Interviewer: A lone tyrosine sits among the leucines and valines of this binding site, which spans helices, a strand and loops of a DUF5678 domain-containing protein.

The target sequence is: MKENMQNNLDLATMDSWYADHFEELLEKYAGKAIAVLNNEVVAVADTEQEADQLAREEHPNQVPLVLAIPTEEELVCLL

The starting minibinder, 90 residues long, is: SKLEKFKKMSRRELMYAIYFLIQLIRWNIRYLDEIDIEALEEVLKYQKINAKDFREVADEREDEELKKLVDRAEELVELFEEKVEERRAS

Modelled complex:
């Protein structure tokens, strides 16, 4: 294992970025999956697997944070 | 510590913030072998603190839905800690 891909997001930055942008993320991406690198959405897809693949094609040496963005209805069902 | 920030959040904002913690931990577990051990340990360190703070806020508000989400977050943080320990030992 010559090179471990590393999450390029600092936790403090990631938490703050999410808190500052979550309304925008909901408006733009509810029901979709996104891939995030360096506090920037770099891919959007119907599934987490697809978003991950798209992001890795553009950024092959980085591990993207991949998130499903739930609709408000889906979030309530998680309870 | 982000406790004061969490105390100011609406119920909806807290639900999404706790859900984000859950997703972040699940992502780190899923890709455990691809992430540097130091990055994994940093995520674990901070998300343990955040989960503790979310628990405090959920309990203070006596909000059962927030408590259920925090229950899930705490379970995942514990599982993640076990996975990090296993990787460190291997």
């Amino acid at each position: 294992m010559k090179e471990n891909m590393q999450n390029n997001l600092d936790l403090a930055t990631m938490d703050s970025w999410y808190a500052d942008h979550f309304e925008e993320l909901l408006e733009k991406y509810a029901g979709k999956a996104i891939a995030v690198l360096n506090n920037e959405v770099v891919a959007v897809a119907d599934t987490e697997q697809e978003a991950d693949q798209l992001a890795r094609e553009e950024h092959p040496n980085q591990v993207p944070l991949v998130l499903a963005i739930p609709t408000e209805e889906e979030l309530v069902c998680l309870l | 510590s982000k406790l004061e920030k969490f105390k100011k959040m609406s119920r909806r904002e807290l639900m999404y913030a706790i859900y984000f913690l859950i997703q972040l931990i699940r992502w780190n577990i899923r890709y455990l072998d691809e992430i540097d051990i130091e990055a994994l340990e940093e995520v674990l360190k901070y998300q343990k603190i955040n989960a503790k703070d979310f628990r405090e806020v959920a309990d203070e508000r006596e909000d059962e839905e927030l408590k259920k989400l925090v229950d899930r977050a705490e379970e995942l943080v514990e599982l993640f800690e076990e996975k990090v320990e296993e990787r460190r030992a291997s």

Designer: Every structure and every verdict on binding here comes from computation, not measurement. Each round edits the best design so far, which we call the reference.

Interviewer: Binder W27, on helix 2, lies against target V63, P64, L65 and V66 and hydrogen-bonds to the P64 backbone. Does W27Y send binding up, down or nowhere?

Designer: Down, by prediction, and the binder can't be placed reliably. Tyrosine's smaller ring may cover this nonpolar stretch less well.

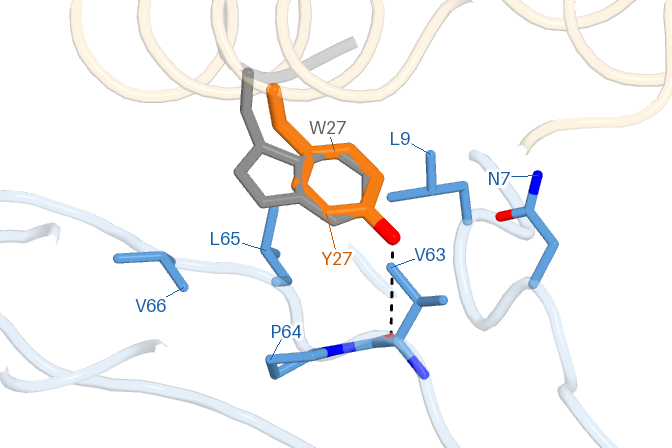
W27Y beside target V63, P64, L65 and V66, with the old side chain gray, the new one orange and target residues blue. Only one of the repeated predictions is pictured each time, with dashes for its possible hydrogen bonds; only those that persist from model to model count as bonds in the text.

Interviewer: Binder F20 rests on target Y18, L65 and L67. How would you describe the impact of F20S?

Designer: Negative, the prediction says, with no dependable arrangement of the complex. A small, polar serine probably leaves that hydrophobic patch uncovered.

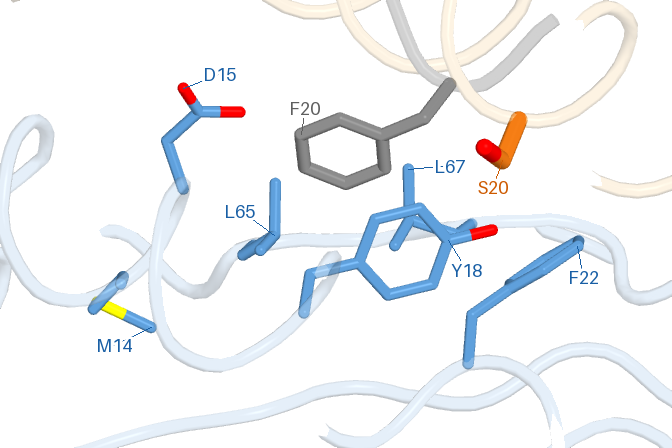
F20S near target Y18, L65 and L67.

Interviewer: Binder K2 forms a salt bridge with target D15. Binder Y16 touches target F22, L26, P70, E72 and L75, with hydrogen bonds to Y18 and the P70 backbone. Do K2L and Y16G together raise binding?

Designer: They don't; predicted binding falls, and the binder's position becomes uncertain. I suspect glycine, which removes the ring and tends to loosen helices, but the edits aren't separated.

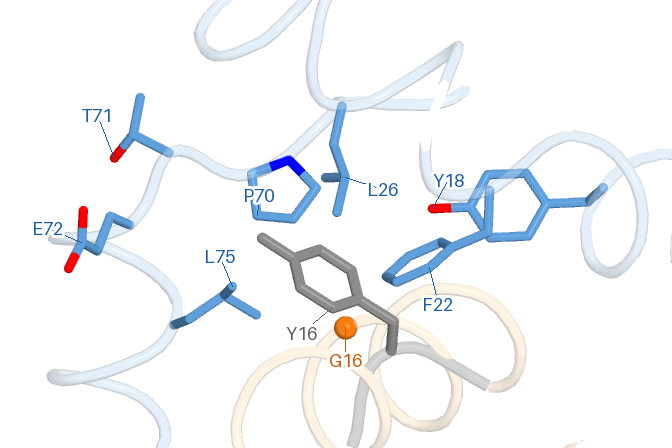
Y16G among target F22, L26, P70, E72 and L75.

Interviewer: Binder Y19 leans on target P70 and L75. True or false: Y19L would boost affinity.

Designer: False; predicted affinity goes down. No trustworthy complex emerges to explain why, though branched leucine may fit this spot poorly.

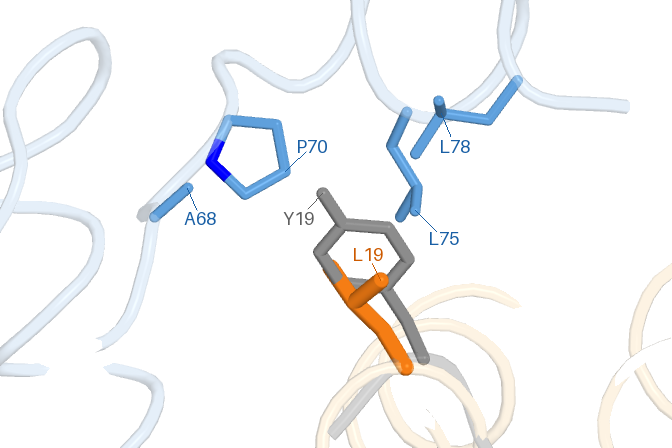
Y19L near target P70, L75 and L78.

Interviewer: Binder Y31 hydrogen-bonds to target D52, while binder K68 has no lasting contact. Imagine a version with Y31N and K68R. How does it compare?

Designer: Higher predicted affinity, so both edits enter the reference. N31 hydrogen-bonds to target R56 and touches V63, while R68 grazes target L79. Binder F20 also gains target D15, and binder Y46 gains target A12. The short amide may suit this edge, but neither edit can take sole credit.

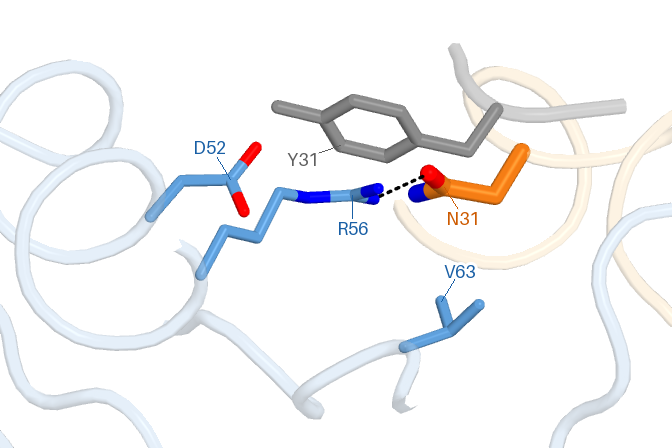
Y31N with target D52, R56 and V63.

Interviewer: Binder E13 touches target F22 and sits near the target's similarly charged E23. Tighter or looser after E13R?

Designer: Tighter, as modelled, and we keep it. R13 retains target F22, touches A19 and hydrogen-bonds to its backbone. Elsewhere, binder D36 meets target M5. Relief of charge repulsion plausibly helps, along with the new bond.

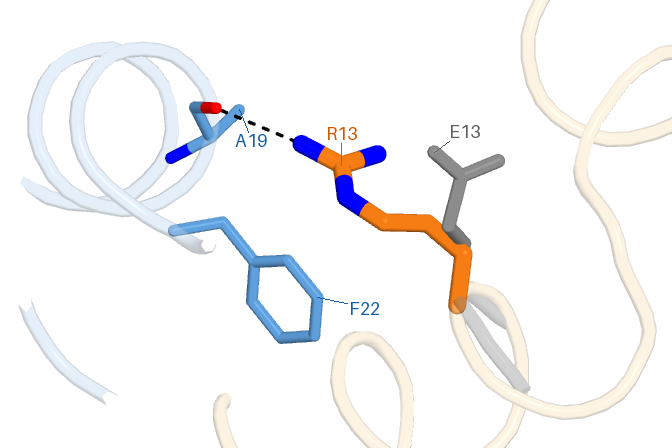
E13R beside target A19 and F22.

Interviewer: Binder F20 now contacts target M14, D15, Y18 and L67. Up, down or flat with F20A?

Designer: Down, in the prediction. A20 touches target Y18 and F22, and the binder shifts, trading contacts: its K5 gains a salt bridge to target D20, while its K2 loses the one to target D15. As with serine, the side chain seems too small to fill the space.

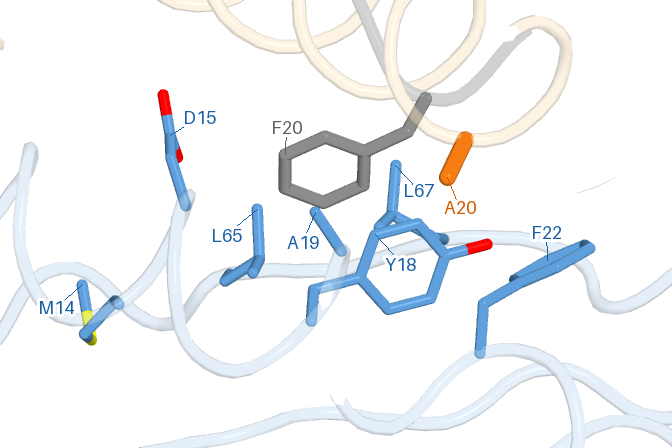
F20A among target M14, D15, Y18, F22 and L67.

Interviewer: Binder E34 makes a salt bridge with target R56 and touches V63. What impact does E34N have?

Designer: Negative for predicted binding. N34 has no steady partner, binder W27 loses target V66, and binder R30 loses its salt bridge to target E48. A shorter, neutral side chain probably can't secure this end of the helix.

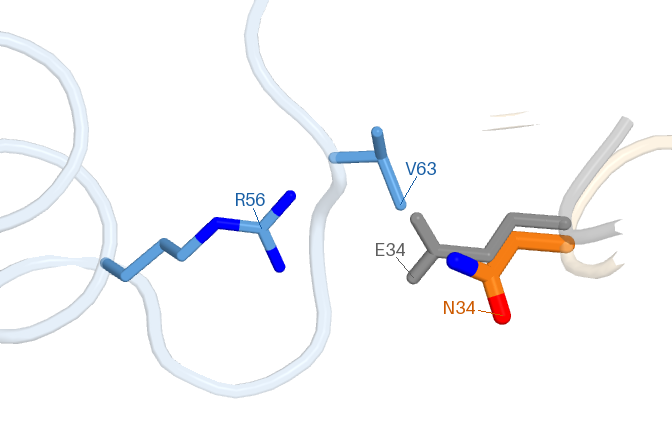
E34N near target R56 and V63.

Interviewer: Binder W27 now reaches target L11 as well as V63 through V66. Say whether W27A raises binding.

Designer: It doesn't; it lowers computed binding. A27 only brushes target L65 and V66. Losses spread along the helix, including binder Y16's bond to target P70 and binder Q23's contact with target L67. That suggests the large ring helps seat the whole helix.

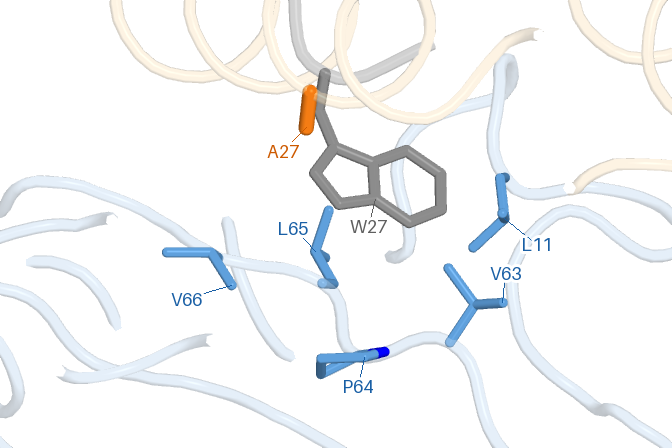
W27A with target L11 and V63 through V66.

Interviewer: Binder Y19 touches target P70, L75 and L78, and binder E65, on helix 4, touches target L79. True or false: Y19D with E65R boosts affinity.

Designer: True, predicted affinity goes up, and both carry forward. D19 keeps only target L75. R65 lies against target V76 and L79 and hydrogen-bonds to the V76 backbone. Binder Q23 gains packing against target A68, though binder R30 loses its bridge to target E48. Despite the leucine result, then, position 19 can do without a ring. Arginine may compensate, or aspartate may itself help.

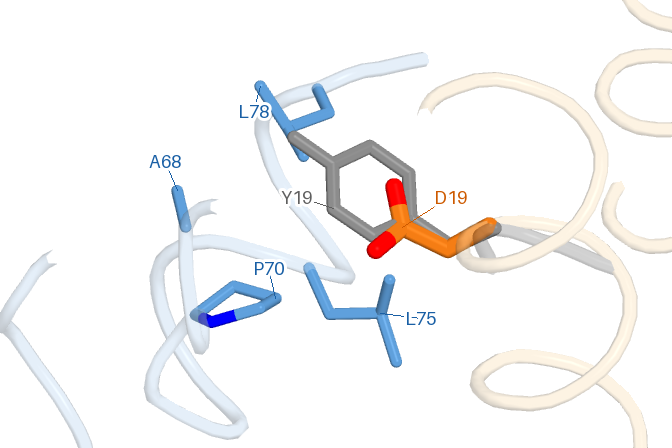
Y19D near target P70, L75 and L78.

Interviewer: Binder R30 skims target E48 and V66, and binder V43, on helix 3, rests on target L11. How would a version with R30W and V43M compare?

Designer: Lower expected affinity than the reference. W30 just reaches target Q49 and D52, and M43 keeps target L11. Binder R26 gains a bridge to target E48, but binder Y46 loses target A12 and binder N50 its bond to target D15. Methionine might nudge helix 3 away, or tryptophan might suit its polar surroundings poorly.

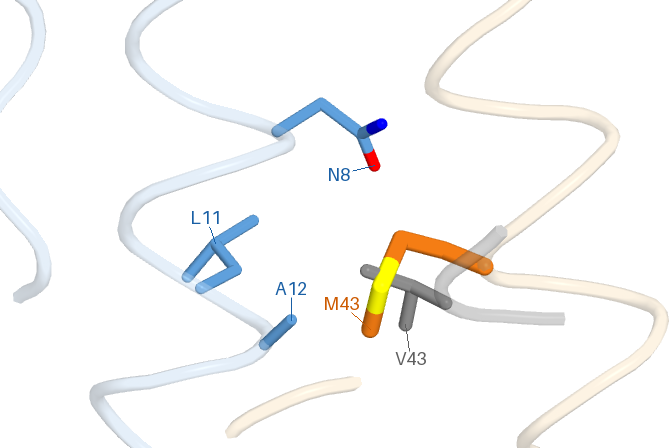
V43M beside target N8, L11 and A12.

Interviewer: Binder A39, also on helix 3, touches target N8. Tighter or looser after A39D?

Designer: Neither, really, by prediction, so the reference stands. D39 makes only glancing contact with target M5 and L11, which suggests a peripheral position.

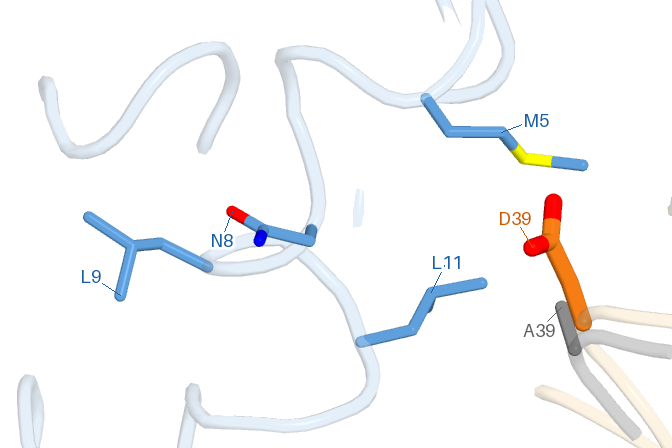
A39D near target M5, N8 and L11.

Interviewer: Binder D36, in a loop, grazes that same target N8 that A39 touches. Up, down or flat for D36S with A39Q?

Designer: Flat, as computed, and neither is kept. S36 has no stable contact, while Q39 hydrogen-bonds to the target's L9 backbone and touches L11. Binder M15 gains target V76, and binder W27 gains target L9. The contacts don't explain why nothing improves.

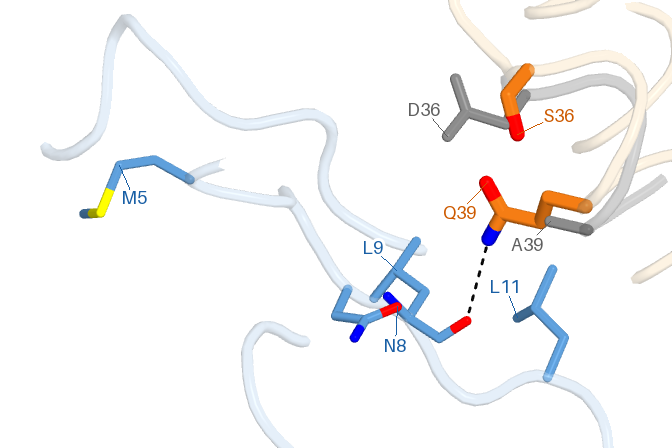
A39Q and D36S with target M5, N8, L9 and L11.

Interviewer: Binder A39 still meets target N8, and binder R65 holds target V76 and L79, with its backbone bond to V76. What is the impact of A39N plus R65K?

Designer: Negligible, the prediction suggests, so the reference stays. Both new residues touch the old partners only lightly, while binder R68 settles against target L79. The R65 hydrogen bond appears dispensable here, perhaps because R68 compensates.

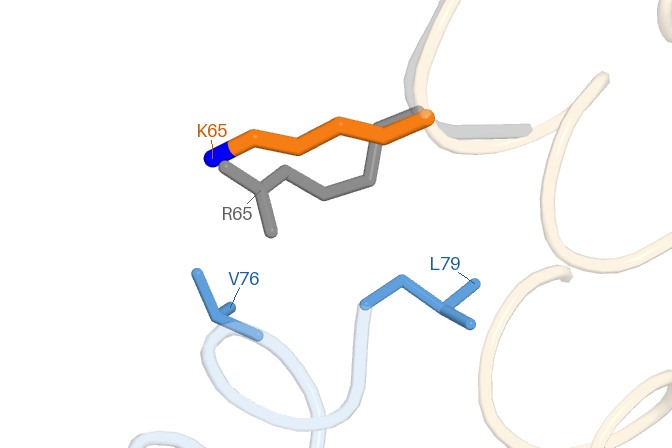
R65K beside target V76 and L79.

Interviewer: Binder N28, on helix 2, has no persistent contact with the target. Does N28A raise binding?

Designer: It does, in the prediction, and it joins the reference. A28 has no steady contact either, and binder R65 loses its packing against target V76, so contacts don't account for the gain. Alanine favors helices and may steady this one.

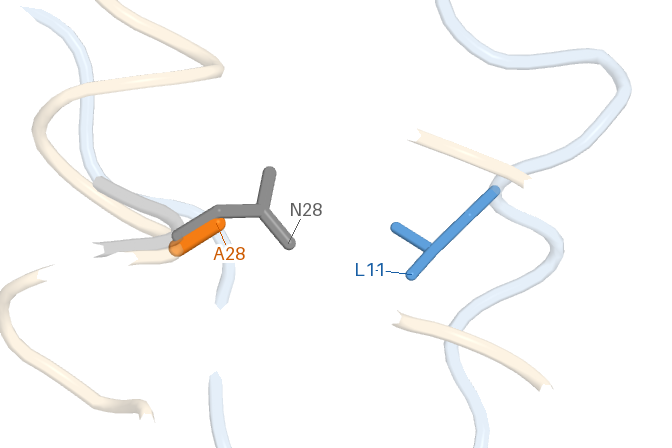
N28A with target L11.

Interviewer: Binder W27 now spans target L9, L11 and V63 through V66, still bonded to the P64 backbone. True or false: W27Y boosts affinity in this setting.

Designer: False; modelled affinity goes down. Y27 hydrogen-bonds to the target's V63 and P64 backbones but loses L9 and V66. Binder F20 gains target L65, and binder I35 gains target L11. Tryptophan's broad surface seems worth more than an added hydrogen bond.

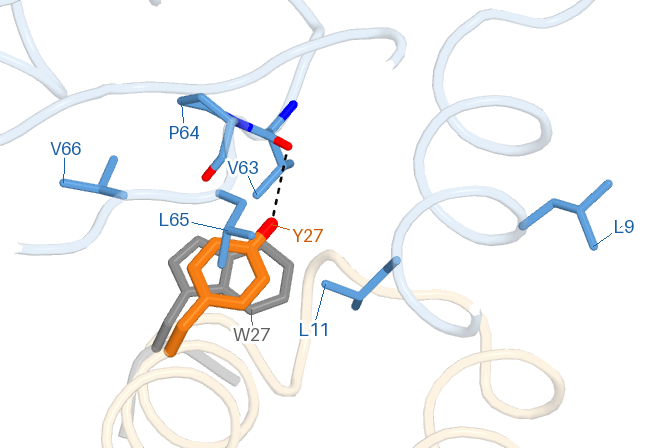
W27Y among target L9, L11 and V63 through V66.

Interviewer: Which design comes out best overall?

Designer: The one carrying E13R, Y19D, N28A, Y31N, E65R and K68R. It is predicted to bind far better than the start, with a confidently modelled interface.

Its sequence is: SKLEKFKKMSRRRLMYAIDFLIQLIRWAIRNLDEIDIEALEEVLKYQKINAKDFREVADEREDERLKRLVDRAEELVELFEEKVEERRAS

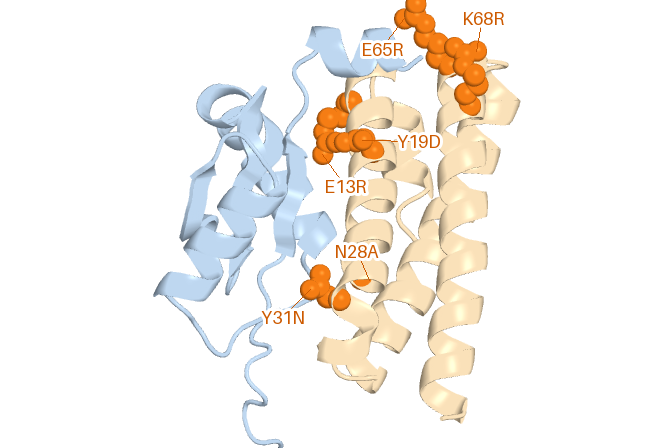
The final complex, with the target pale blue, the binder pale orange and side chains that differ from the start as orange spheres.

Interviewer: So what does this target want from a binder?

Designer: The predictions favor a helix that lays large aromatics on the target's hydrophobic patches: W27 over target V63 through V66, F20 against target M14, Y18 and L67, and probably Y16 among target F22, L26, P70 and L75. Binder Y16, Q23 and W27 also hydrogen-bond to the target's backbone.

Around that core, they favor complementary charges, with glutamate at binder position 34 facing target R56, and arginine rather than glutamate at 13, near the target's acidic E23. Alanine is favored at binder position 28. N31 with R68, and D19 with R65, are supported only as pairs, while position 39 tolerates several polar side chains without benefit.

The predictions argue against shrinking binder F20 or W27, swapping E34 for asparagine or putting leucine at 19, and against the combinations K2L with Y16G and R30W with V43M.